# Tuning a minibinder against a Knr4/Smi1-like protein

The target was a Knr4/Smi1-like domain-containing protein. Its binding site combined acidic loops and an acidic helix with a nonpolar loop of isoleucines and prolines.

Target sequence: MSEQLSRWYRGRLVVGPFKPFEVDEVERLEWAIGLPLPSSYRSFLEAAGGKRLTYSVRLPACEPEPFQSFDDLYQLGRDDDGDYGWGTLLGEYRRSRDGWLAQEVSLAGLLPIARNGGSDTLFLDLNPATHGQLHAFVHGIPIPGYLPKGVFTKVADDFGAYLHSLFVEPDLAADTWADAVESDSTDPWRRTVEEWLDKELPGWRAESWAAASVPERGV

Starting minibinder, 67 residues: SVEELLRQFRRQHRKIKRIMYKEYDPIDEIIDKNYDDEKKRFVFYLTFKTGEKRRFYFENGELKEIK

The binder's first helix laid L5, L6 and F9 against the nonpolar loop, target I141 to P144, and offered basic side chains to the target's acids. Its first strand formed backbone hydrogen bonds with target R115 and G118.

All structures and binding effects here came from a prediction model, not from experiments. Each variant was built on and compared with the reference, the best design up to that point. Residues belong to the binder unless labelled as the target's.

## 1. R10K and N34A

The predicted verdict on R10K with N34A was improved binding. In the helix, R10 had formed a salt bridge with target E65. K10 kept it, added another to target E169 and hydrogen-bonded to the backbone of target F67. Position 34, in the first strand, only grazed target P142 before and after. Lysine's fit was a plausible cause, but neither change was tested alone. Both entered the reference.

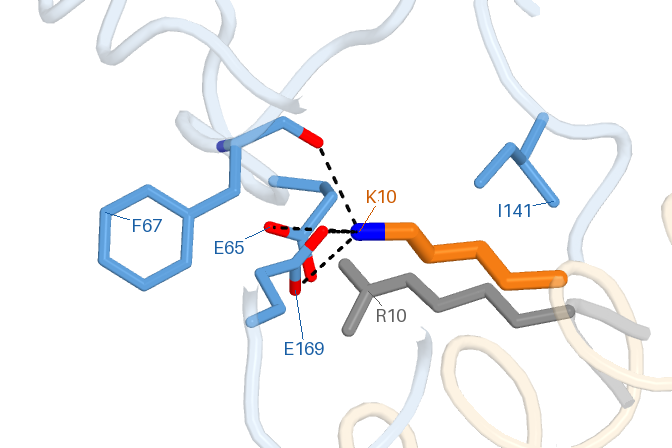
R10K with the old side chain in gray, the new one in orange and target E65, F67, I141 and E169 in blue. Each close-up shows one of several predicted models, with close polar atoms joined by dashes; the discussion ignores those that don't recur across predictions.

## 2. Y35E

For Y35E, modelled binding deteriorated sharply relative to the reference. Y35, in the first strand, had rested against target P144, whereas glutamate found no lasting contact. K17 also lost its salt bridge to target D72. Aromatic rings stack well on proline, and a flexible, charged side chain was probably a poor substitute. Y35 stayed.

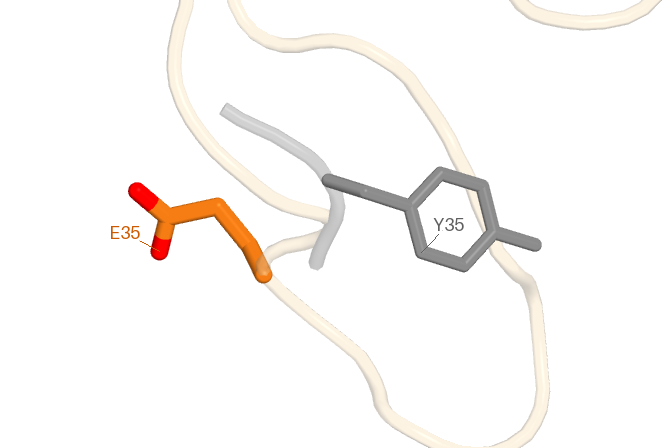
Y35E, with the old binder laid onto the new pose.

## 3. F9D and D28N

By the model's reckoning, the variant with F9D and D28N was a weaker binder than the reference. Helix position 9 still touched target I141, but now set a charge against a nonpolar side chain. Loop position 28 lost its contact with target W86. Either change could have been responsible, and neither was kept.

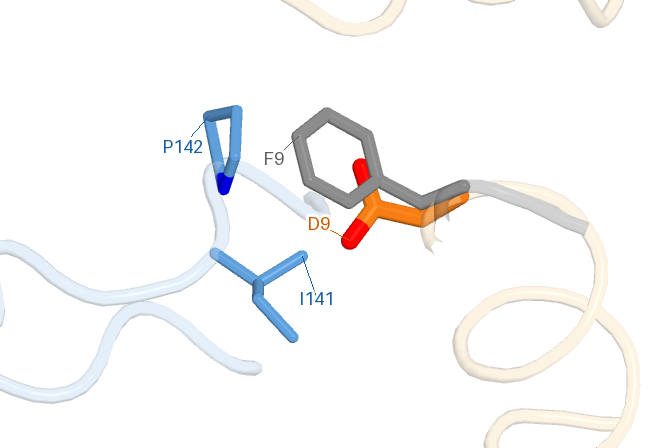
F9D beside target I141 and P142.

## 4. L6I and K33P

The model's verdict on L6I with K33P was stronger binding. In the helix, I6 met the same residues as leucine had: target P64, E65, I141 and I143. In the first strand, P33 gave up lysine's salt bridge to target D120 but stayed against target P142. A snugger shape at position 6 or a stiffer backbone at 33 may have helped. Both changes were carried forward.

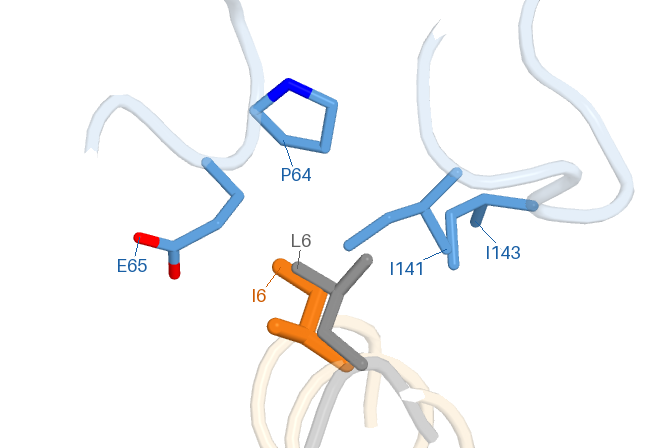
L6I among target P64, E65, I141 and I143.

## 5. I30V

With I30V, predicted binding remained about level with the reference. I30, in the first strand, had leaned on target W86 and G118, while the shorter valine only brushed target G117 and G118. The lost packing apparently contributed little. The reference kept I30.

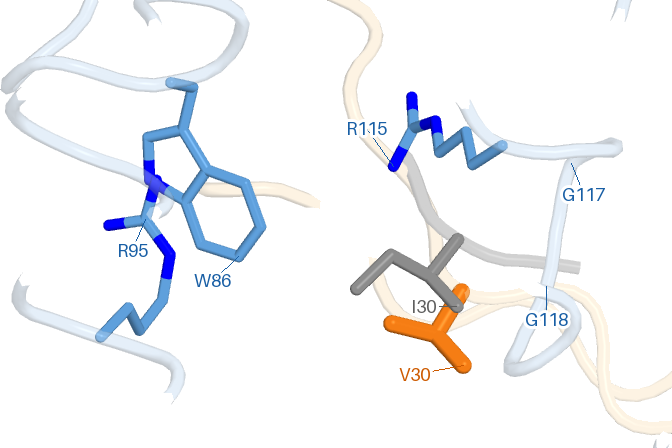
I30V near target W86, R115, G117 and G118.

## 6. F48M

The model rated the F48M variant about as good a binder as the reference. At this second-strand position, phenylalanine and methionine both made only glancing contact with target W86, so the ring probably had little role at the interface. The change was not adopted.

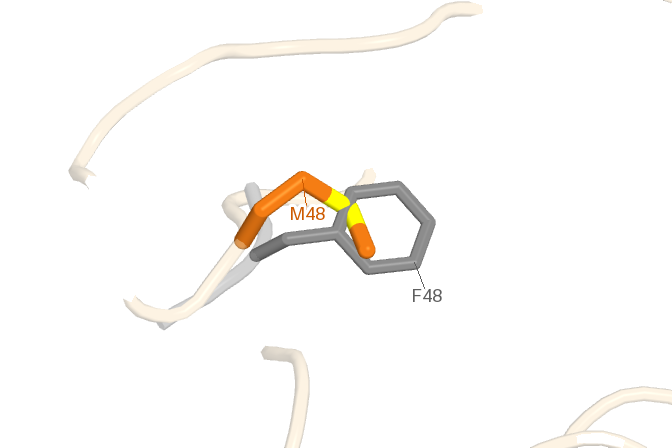
A close view of F48M in the binder.

## 7. Y35H

The computed verdict on Y35H was essentially unchanged binding. Histidine lay against target P142 and P144, just as tyrosine did in the reference. Set beside Y35E, this suggested that a flat ring mattered more than tyrosine's exact size or its hydroxyl. Y35 was retained.

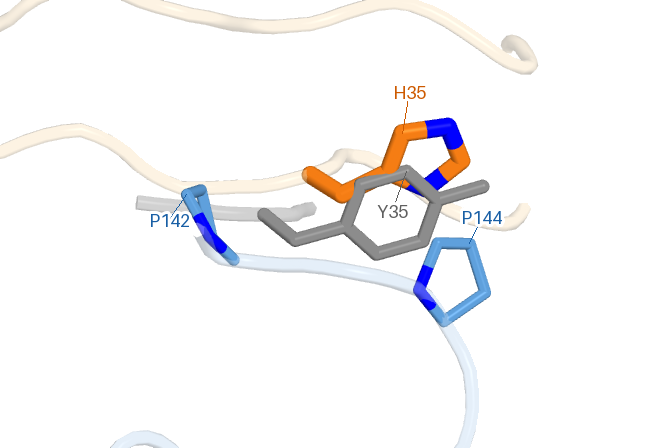
Y35H beside target P142 and P144.

## 8. I30L

For I30L, expected binding held near that of the reference. Leucine preserved the contact with target W86 but not the one with target G118. As with valine, the precise shape of this strand side chain seemed unimportant, and I30 stayed.

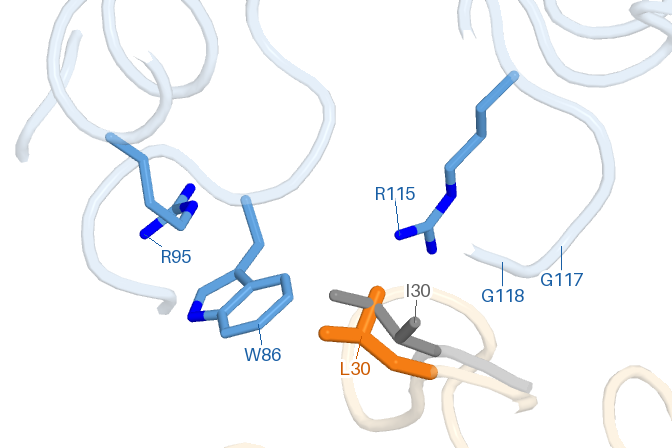
I30L near target W86, R115, G117 and G118.

## 9. K10R and I27N

By the model's estimate, the variant with K10R and I27N bound about as well as the reference. Arginine kept the salt bridges to target E65 and E169 but lost the hydrogen bond to target F67. In the loop, N27 traded packing against target W86 for a hydrogen bond to target K51. The effects may have been small or may have cancelled, leaving any advantage of lysine unproven. Neither change was kept.

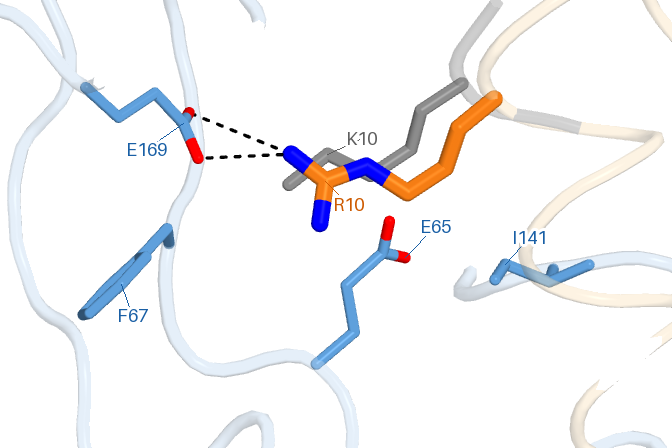
K10R among target E65, F67, I141 and E169.

## 10. R14L

The predicted verdict on R14L was little change in binding. From the helix, R14 had formed salt bridges with target E169 and D175. Leucine lost these but packed against target D171, L172 and D175, while R11 gained a salt bridge to target D171. Such compensation may explain why charge at position 14 was dispensable. R14 remained.

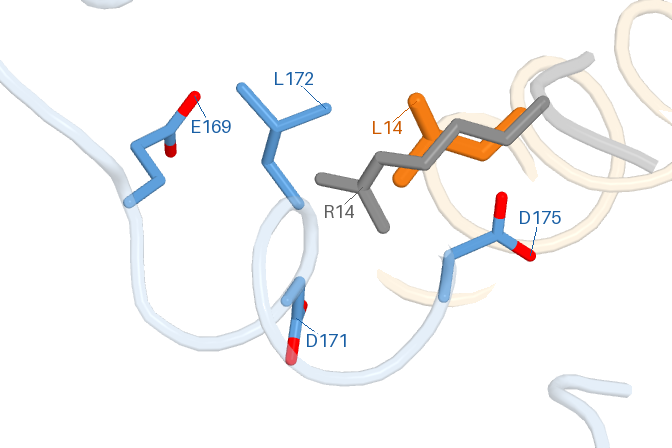
R14L facing target E169, D171, L172 and D175.

## 11. Y35Q

With Y35Q, predicted binding fell far below that of the reference. Tyrosine had covered target P142 and P144; with glutamine, the model could not place the binder reliably, so no new contacts could be read. Since neutral glutamine fared badly as glutamate had, the missing ring was a likelier cause than charge alone. The change was rejected.

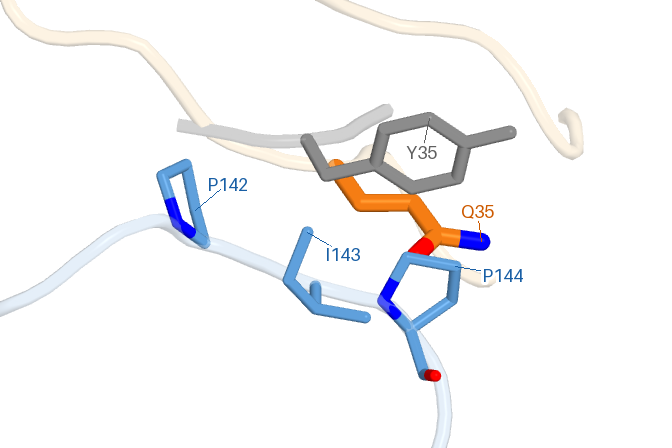
Y35Q laid onto the earlier design's pose, beside target P142, I143 and P144.

## 12. I6Y and K10H

The model judged the variant with I6Y and K10H a much weaker binder than the reference. No dependable arrangement of the complex emerged. Tyrosine may have been too bulky for the space I6 filled between target P64 and I141, or the shorter, mostly neutral histidine may have failed to pair with target E65 and E169. The effects could not be separated, and both changes were dropped.

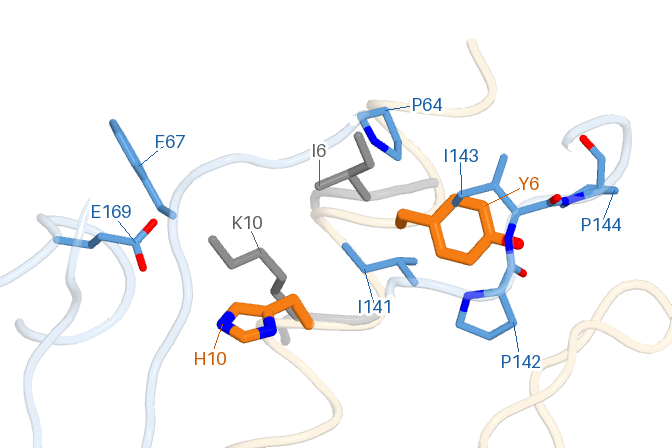
I6Y and K10H laid onto the earlier design's pose, with target P64, F67, I141 to P144 and E169.

## 13. I6R

The computed verdict on I6R was reduced binding. Arginine gained a salt bridge to target E65 but lost isoleucine's packing against target P64 and I143, and nearby K10 lost its hydrogen bond to target F67. A compact nonpolar fit seemed worth more here than an added charge pair. I6 stayed.

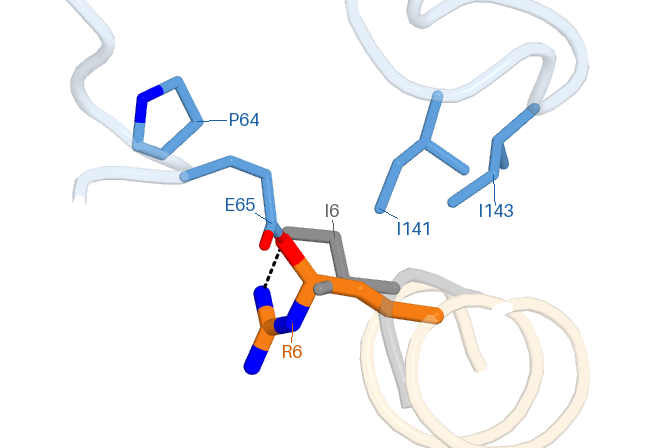
I6R among target P64, E65, I141 and I143.

## 14. I30N

For I30N, modelled binding stayed close to that of the reference. Asparagine gave up the packing against target W86 and only skimmed target R115 and G117 to S119. That even a polar residue was tolerated suggested that this stretch of strand relied more on its backbone hydrogen bonds. The reference was unchanged.

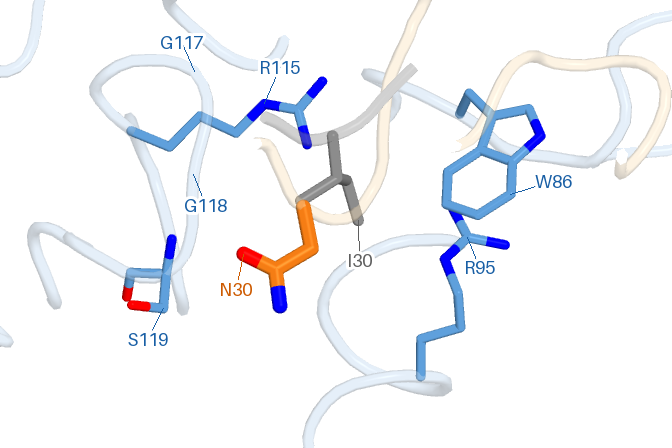
I30N near target W86, R115 and G117 to S119.

## 15. I27A

By the model's reckoning, the I27A variant was a stronger binder than the reference. I27 had pressed against target W86 and G87, whereas alanine made only faint contact with those residues and with target K51 and R115. The contacts did not explain the gain, though a smaller side chain may have let the loop settle more easily. A27 joined the reference.

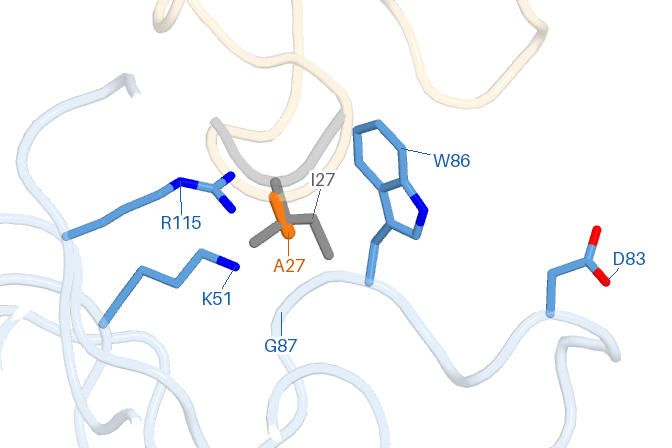
I27A near target K51, D83, W86, G87 and R115.

## 16. E29V

The predicted verdict on E29V was improved binding. Both residues made the same backbone hydrogen bond to target R115, and no new contact appeared. Valine suits strands and may have steadied this one; removing a negative charge near an acidic target may also have helped. The change was kept.

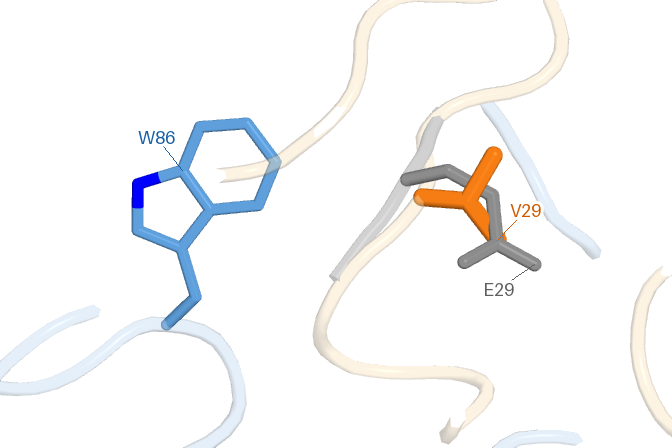
E29V beside target W86.

## The resulting design

The best design overall was variant 16, carrying L6I, R10K, I27A, E29V, K33P and N34A. Its predicted binding was far better than that of the start, and its interface was modelled with confidence.

Final sequence: SVEELIRQFKRQHRKIKRIMYKEYDPADVIIDPAYDDEKKRFVFYLTFKTGEKRRFYFENGELKEIK

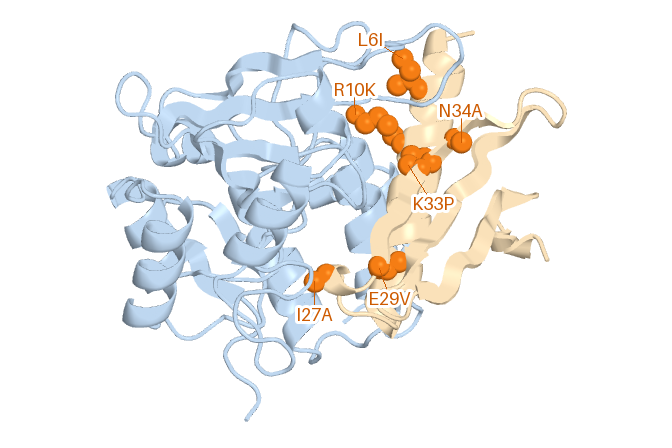
The whole final complex, with the target in pale blue, the binder in pale orange and the side chains that differ from the start as orange spheres.

## What this target wanted from a binder

The predictions favored nonpolar cover for the target's I141 to P144 loop, supplied by L5, I6, F9, P33, Y35 and F42. The clearest preference was for a ring at position 35, either tyrosine or histidine. Position 6 did best with a compact aliphatic side chain.

Along the helix, the favored design matched the target's acids with bases: K10 with target E65 and E169, K17 with target D71 and D72, and K22 with target D179. R14 paired with target D175, though leucine served about as well. V29 and I31 held target R115 and G117 through backbone hydrogen bonds. Alanine was preferred to isoleucine at 27 and valine to glutamate at 29, while positions 30 and 48 tolerated the substitutions tried.

The predictions argued against glutamate or glutamine at 35 and arginine at 6. They also disfavored F9D with D28N and I6Y with K10H, although those changes were judged only as pairs.